# An antibody Fv against a UspA domain

The target is a UspA domain-containing protein from an unclassified Candidatus Epulonipiscium, and this sequence may be just one domain of it.

Target: MKKVLVCITIQQNSKRLMDKGKEVATEFGAELHVLHIRMGATIFDTPTSHQLFEELFAYGSEIGGEVHFLCSSNVTKTISDFIKENKISHLVVGSTSQNASTVLEELQRKIKSLDEIIVVERAKV

The site spans helical stretches around residues 75–84 and 98–110, the loop at 95–97, and a strand end with Arg38 and Met39 beside it. Every structure and binding outcome here is computed, and none comes from an assay.

Starting Fv: VH: QVQLQQSGPGLVKPSQTLSLTCTVAGGSDDDSIYLWSWIRQPAGKGLEWIGRISDGGRTNYNPSLKSRVTISVDTSKNQFSLRLSSVTAEDTAVYYCARADFLDSLDDYAMIVWGKGTTVTVSS VL: AIRMTQSPSSLSASVGDRVTITCQASQDIDDALNWYQQKPGKAPKLLIYVANNLHTGVPSRFSGSGFGTDFTFTISSLQPEDIATYYCQQSFSLPLTFGQGTKLEIK

A model of the two together, with the target as the first chain:
Amino acid sequence: MKKVLVCITIQQNSKRLMDKGKEVATEFGAELHVLHIRMGATIFDTPTSHQLFEELFAYGSEIGGEVHFLCSSNVTKTISDFIKENKISHLVVGSTSQNASTVLEELQRKIKSLDEIIVVERAKV
Amino acid sequence: QVQLQQSGPGLVKPSQTLSLTCTVAGGSDDDSIYLWSWIRQPAGKGLEWIGRISDGGRTNYNPSLKSRVTISVDTSKNQFSLRLSSVTAEDTAVYYCARADFLDSLDDYAMIVWGKGTTVTVSS
Amino acid sequence: AIRMTQSPSSLSASVGDRVTITCQASQDIDDALNWYQQKPGKAPKLLIYVANNLHTGVPSRFSGSGFGTDFTFTISSLQPEDIATYYCQQSFSLPLTFGQGTKLEIK
């Protein structure tokens, strides 16, 4: 059974990532999971609007995803552990950085259970 | 807590190769992704990024130095190294190694753990 | 390469003052901007990441803002231990580049 994980940040355009995740999940008859990881101790020490956080997580549930929020000082380990523990096969991430290819190569190398990493370009503002 | 321990000579003659090593102490995590970086700072001046290497060996170098720079990693020894060839007095600086961590998203990162620096003087 | 220009190059201020440092990128870098503090004789230390996020353990008197090309770093009430040189650094594209630094002195 395939499982799709969408990693989001708390941004208005994160719905496009979740839409892509839904598309992939539908294609494979797969479970959809949505994850946000905050490096802070709580969401209350972030400049991000509490309202947008709730809107995005509500949207993730609306489209049939299981939504997860974690706080961690080690983002890549937390994502790796989540992928392994939940047997995620497809990872959907956003990128506007020219650095993204290096991290994606390292993720694919370290997590053999991943079938594919799908990159969605964020819209420039 | 993770610490970066720098080693290497403080004095190098012109036209020789500068060689520095950074040893990672206090824990290594196979599941984490880091970029192992070198940065330098001439006395009284700003910071210059030299380059980086992943655990898998993928490198990126500052174009201003790329023909002279080699960065390598030895994961069995928890070390990464810098070689800078054909040095001149302009390469005199404090050299820092640093670990770059990925942040809330996978396309954002920052150099969070720094070595204490190695003062390198290029002089005859 | 993306050039990062800080202003001012140096400043002196009194304890309790509000201090503002600006950083301008030569092209749009979204929010991919970090701020570091470097005390004399020490390695740089990350203070703020992705324009406006405080790194763990950094006092709340430090803050950052900006998007695109213009970024601001603020110390709301200057303390004696804030004597340092401050650097912005873009991580939008390679090569990574730093501003020239702002040396902050206490009167």

Binder residues are marked HC (heavy chain) or LC (light chain), and unmarked residues are the target's. Numbering is sequential along each chain. The starting Fv is our first working design.

## CDR-H1 and CDR-H3 across the site

We begin with HC isoleucine 33 to leucine, tyrosine 109 to proline and isoleucine 112 to valine, plus LC asparagine 53 to tryptophan. Set against the working design, this variant is predicted to bind less well. HC Leu33 keeps the same neighbors, but HC Pro109 leaves Asn99. LC Trp53 trades a hydrogen bond to Arg38 for bulk, and HC Asp104 loses its salt bridge there, so poorer pairing of that arginine may contribute.

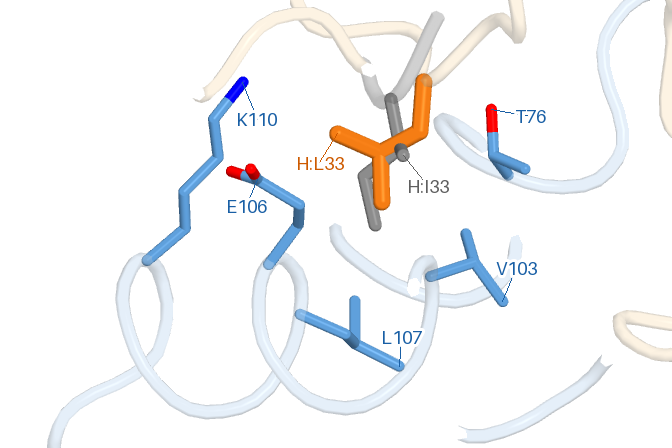
HC isoleucine 33 to leucine near Thr76, Glu106, Leu107 and Lys110, with the old side chain gray, the new one orange and target residues blue. These views use one predicted model apiece and draw its polar contacts as dashes; the text goes by what most predictions agree on, which may be fewer bonds.

HC aspartate 104 to glycine with LC phenylalanine 92 to leucine, versus the working design: the predicted advantage goes to the working design. Glycine has no carboxylate for Arg38 or the Met39 backbone, and the new contact of LC Leu92 with Thr96 apparently cannot compensate.

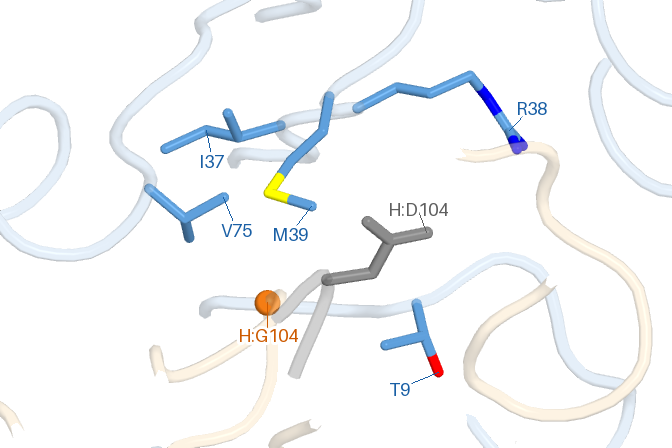
HC aspartate 104 to glycine near Arg38 and Met39.

Next come HC serine 32 to glycine and phenylalanine 102 to tyrosine, a computed improvement. In CDR-H1, HC Gly32 gives up a hydrogen bond to Asn74 but keeps its backbone bond to Lys110, while HC Asp31 gains one to Ser80. In CDR-H3, HC Tyr102 covers Thr76 and Val103 as phenylalanine did. Glycine may let its loop settle, though the credit cannot be divided. Both mutations carry forward.

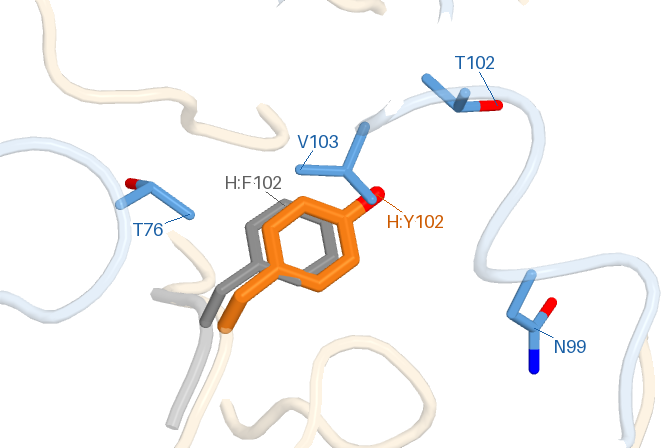
HC phenylalanine 102 to tyrosine near Thr76 and Val103.

Adding HC aspartate 104 to glycine and LC phenylalanine 92 to leucine to this background should make binding weaker. Here the aspartate only grazes the target, and glycine even gains a backbone bond to Thr9. The cost may lie farther off, where HC Asp31 releases Ser80 and Lys84.

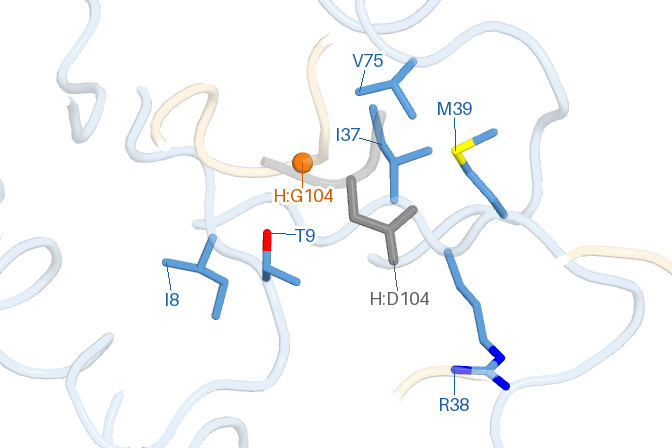
HC aspartate 104 to glycine near Thr9, Arg38 and Met39.

Applied together, HC aspartate 55 to phenylalanine, serine 105 to methionine, leucine 106 to tryptophan and aspartate 108 to glutamate strongly disfavor predicted binding. The pose shifts, with HC Met105 and Trp106 reaching toward Leu17 and Gly94. The fit of HC Leu106 against Ile79 and Val103 is lost, as is the salt bridge from HC Asp55 to Lys110. The larger side chains seem to displace the binder.

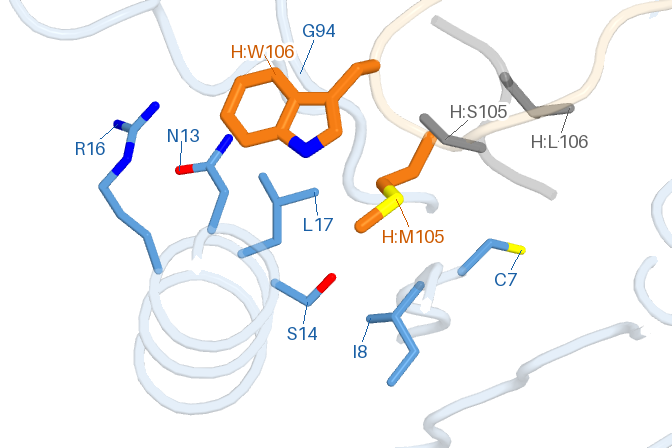
HC leucine 106 to tryptophan and serine 105 to methionine near Asn13, Leu17 and Gly94, with the old binder laid onto the new pose.

A variant with HC aspartate 31 and glycine 32 both to phenylalanine, plus LC aspartate 30 to threonine and phenylalanine 92 to leucine, is modelled as inferior. HC Phe32 lies against Thr76, Lys77, Ser80 and Lys110, but HC Phe31 abandons the Ser80 hydrogen bond and Lys84 salt bridge. Aromatic bulk looks a poor exchange on this polar surface.

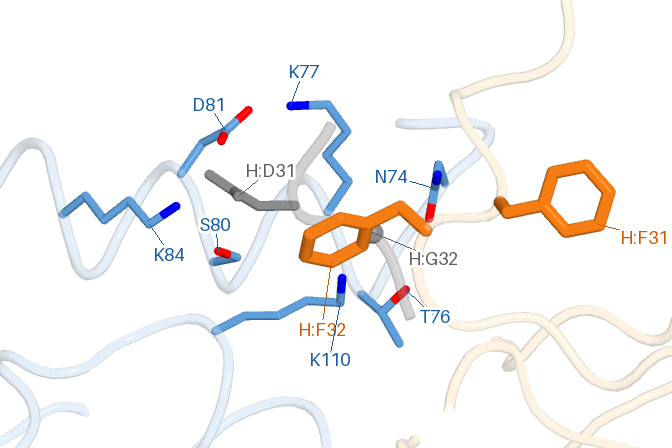
HC glycine 32 and aspartate 31 to phenylalanine near Lys77, Ser80, Lys84 and Lys110.

HC isoleucine 33 to leucine with serine 105 to arginine, against the working design: the prediction favors the working design. Leucine misses Val103, which isoleucine reaches, and HC Arg105 brings positive charge close to Arg122. Either could hurt.

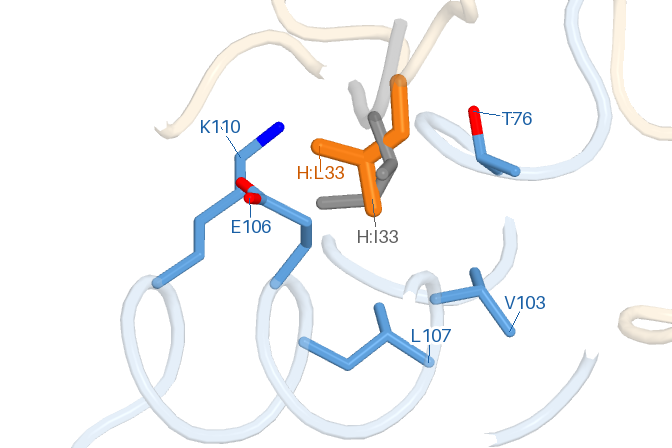
HC isoleucine 33 to leucine near Thr76, Val103, Glu106 and Leu107.

## The Glu106 edge and the Asn99 patch

HC serine 54 to threonine with LC phenylalanine 92 to leucine registers as a predicted improvement. HC Thr54 rests on Glu106 without serine's hydrogen bond, and LC Leu92 only brushes Asn99. Nearby, HC Asp55 settles against Lys110 and HC Asp107 against Thr96, but the contacts offer no clear explanation. Both mutations join the working design.

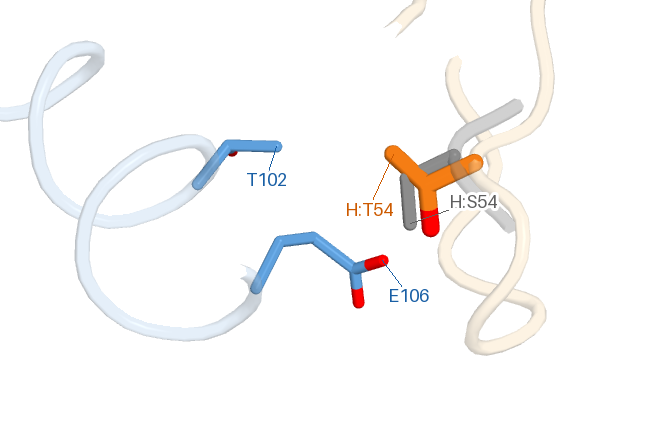
HC serine 54 to threonine near Thr102 and Glu106.

Adding HC aspartate 104 to glycine and tyrosine 109 to valine should make binding much weaker. Glycine loses the contact with Met39, while valine scarcely reaches Asn99. These changes look small for such a drop, and I suspect glycine also loosens CDR-H3.

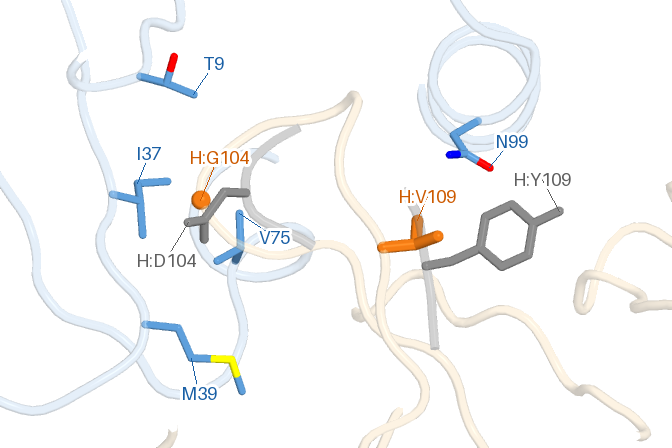
HC aspartate 104 to glycine and tyrosine 109 to valine near Met39, Val75 and Asn99.

Applied as a pair, HC tyrosine 102 to phenylalanine and tyrosine 109 to valine disfavor computed binding. Both new side chains meet Asn99, yet HC Ile33 and Asp55 slip off Lys110. Gains at one patch may be paid for at another.

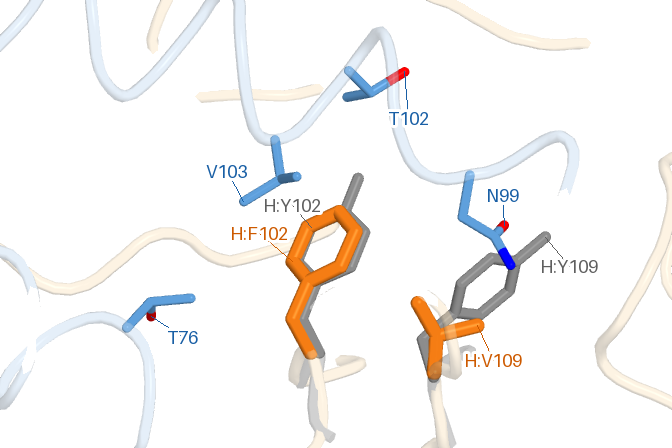
HC tyrosine 102 to phenylalanine and tyrosine 109 to valine near Thr76, Asn99 and Val103.

Reverting HC glycine 32 to serine and tyrosine 102 to phenylalanine gives inferior predicted binding. Serine regains Asn74 but drops the backbone bond to Lys110, and HC Ile33 loses Val103. This supports the glycine and tyrosine pair, again without separating them.

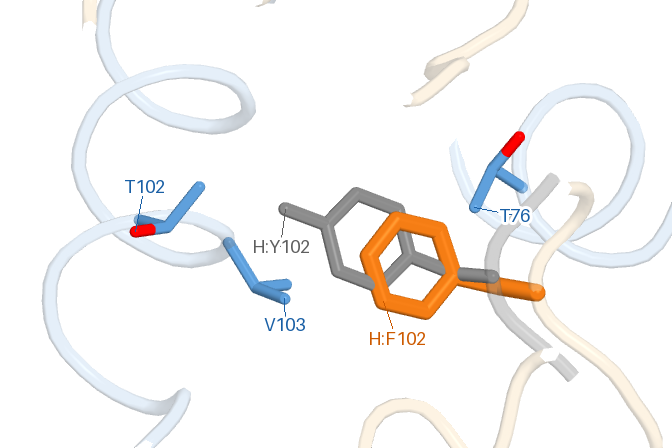
HC tyrosine 102 to phenylalanine near Thr76, Thr102 and Val103.

For HC tyrosine 102 to aspartate with aspartate 107 to glutamate, the modelled advantage lies with the working design. The pose moves, and HC Asp102 no longer covers Val103. HC Glu107 forms a salt bridge with Arg122 but leaves the hydrogen bonds to Ser95 and Thr96, which probably suit the shorter acid.

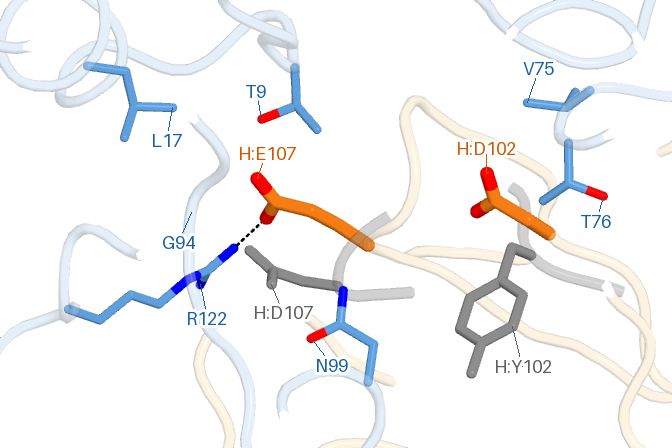
HC aspartate 107 to glutamate and tyrosine 102 to aspartate near Thr9, Thr76 and Arg122, with the old binder laid onto the new pose.

HC isoleucine 33 to valine, tyrosine 102 to arginine, aspartate 104 to asparagine and leucine 106 to isoleucine bring essentially no predicted change. In a shifted pose, HC Val33 loses Thr76, HC Arg102 lies along Val75, Thr76 and Ile79, and HC Ile106 moves from Val103 to Ile8 and Thr9. Gains and losses seem to cancel, and the working design stays.

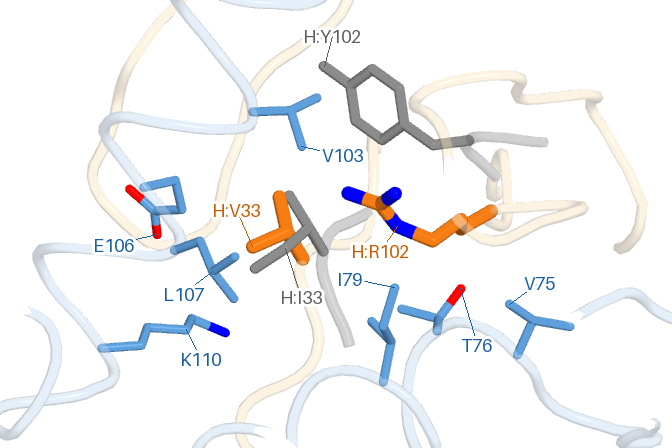
HC isoleucine 33 to valine and tyrosine 102 to arginine near Thr76, Ile79, Val103 and Leu107.

## Around the 98–110 helix

Adding HC glycine 32 and isoleucine 33 both to glutamine, with LC aspartate 30 to tryptophan and tyrosine 49 to valine, should weaken binding greatly. No reliable pose emerges, so new contacts cannot be read. HC Ile33 had nestled against Val103 and Leu107, and LC Tyr49 against Met39, so losing hydrophobic contact is a plausible cause.

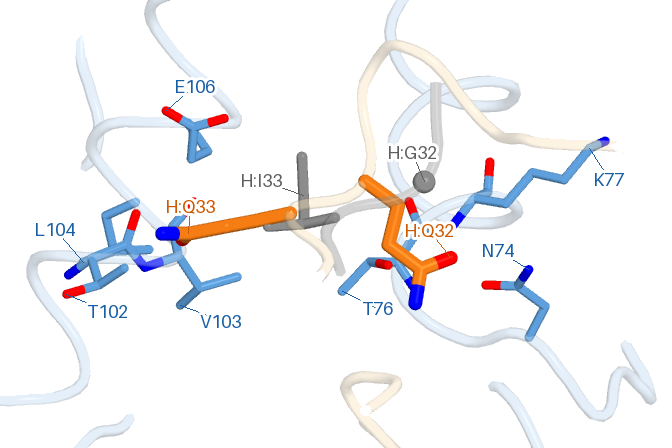
HC isoleucine 33 and glycine 32 to glutamine near Thr76, Val103 and Glu106, with the variant laid onto the earlier design's pose.

Applied together, HC leucine 35 to phenylalanine, threonine 54 to serine and tyrosine 109 to valine, with LC leucine 94 to alanine, favor predicted binding. HC Phe35 now leans on Thr102, HC Val109 meets Asn99, and LC Ala94 makes a backbone bond to Gln98, while HC Ser54 eases off Glu106. HC Arg52 and Tyr102 also gain hydrogen bonds at Asn99. The smaller side chains may let this end of the helix approach, though valine also appeared in weaker variants. All four carry forward.

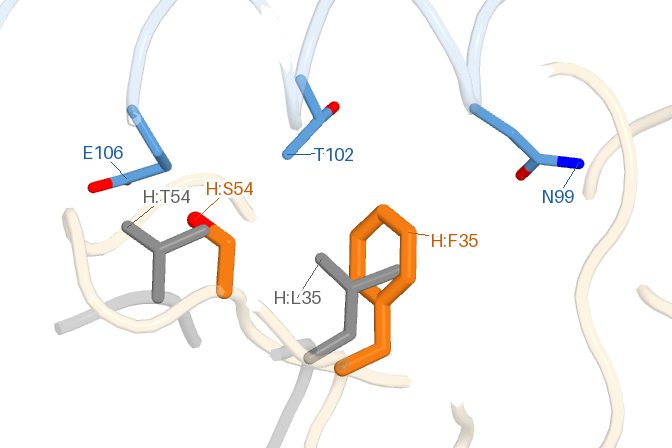
HC threonine 54 to serine and leucine 35 to phenylalanine near Asn99, Thr102 and Glu106.

Compared with that working design, HC glycine 56 to arginine with LC serine 93 to proline is computed to be inferior. Arginine replaces a backbone bond to Glu106 with a salt bridge, but sits near the like charge of Arg109, and HC Arg58 loses Ser101 and Thr102. LC Pro93 skims Gln98, as serine did.

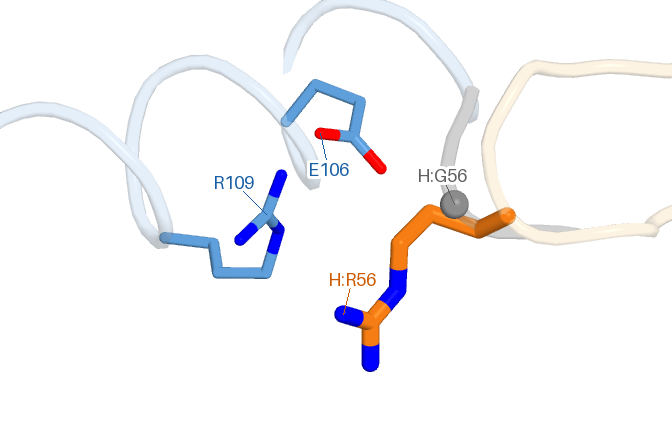
HC glycine 56 to arginine near Glu106 and Arg109.

HC glycine 32 to proline, arginine 52 to glycine, glycine 56 to serine and serine 105 to tyrosine, versus the working design: a large predicted advantage to the working design. HC Ser56 adds a bond to Glu106, and HC Tyr105 reaches Thr9, Gly94 and Arg122. Those gains seem outweighed as HC Pro32 loses its bond to Lys110, HC Gly52 leaves Asn99, and HC Asp31 releases Ser80 and Lys84.

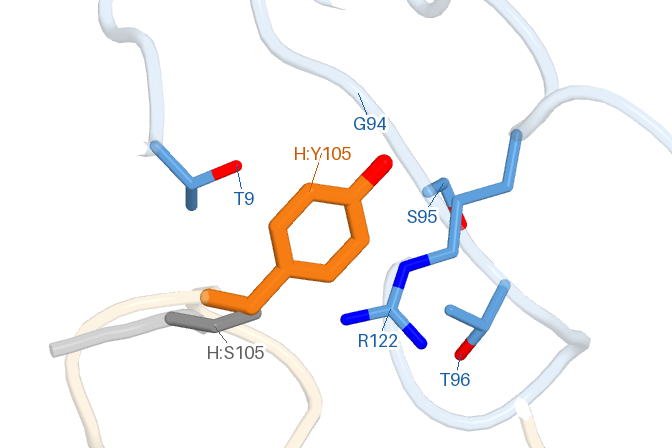
HC serine 105 to tyrosine near Thr9, Gly94 and Arg122.

## The whole interface

The best design differs from the start by HC Gly32, Phe35, Tyr102 and Val109 and LC Leu92 and Ala94. It is predicted to bind far better, with a confidently modelled interface.

Final Fv: VH: QVQLQQSGPGLVKPSQTLSLTCTVAGGSDDDGIYFWSWIRQPAGKGLEWIGRISDGGRTNYNPSLKSRVTISVDTSKNQFSLRLSSVTAEDTAVYYCARADYLDSLDDVAMIVWGKGTTVTVSS VL: AIRMTQSPSSLSASVGDRVTITCQASQDIDDALNWYQQKPGKAPKLLIYVANNLHTGVPSRFSGSGFGTDFTFTISSLQPEDIATYYCQQSLSAPLTFGQGTKLEIK

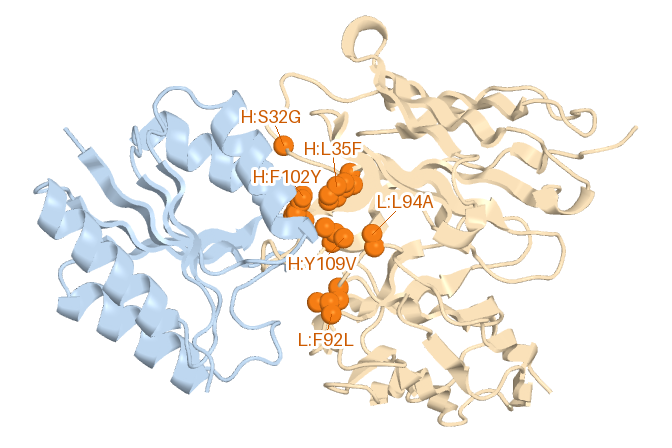
The final complex, with the target pale blue, the binder pale orange and side chains that differ from the start as orange spheres.

Mutations always came in groups, so single-position preferences are inferences. The predictions favor a hydrophobic center, with HC Ile33, Tyr102 and Leu106 covering Thr76, Ile79, Val103 and Leu107, and HC Phe35 against Thr102. They favor hydrogen bonding around Gln98 and Asn99 from HC Arg52, Tyr102 and the LC backbone, with compact residues at HC 109 and LC 94.

Around that center, they favor aspartates at HC 31 for Lys84, HC 104 for Arg38 and HC 107 for the 95–97 loop, arginine at HC 58 for Glu105, and glycines at HC 32 and 56 for backbone bonds to the helix. They argue against glycine at HC 104, glutamine at HC 33, bulk at HC 32 or 105, and new positive charge beside Arg109 or Arg122.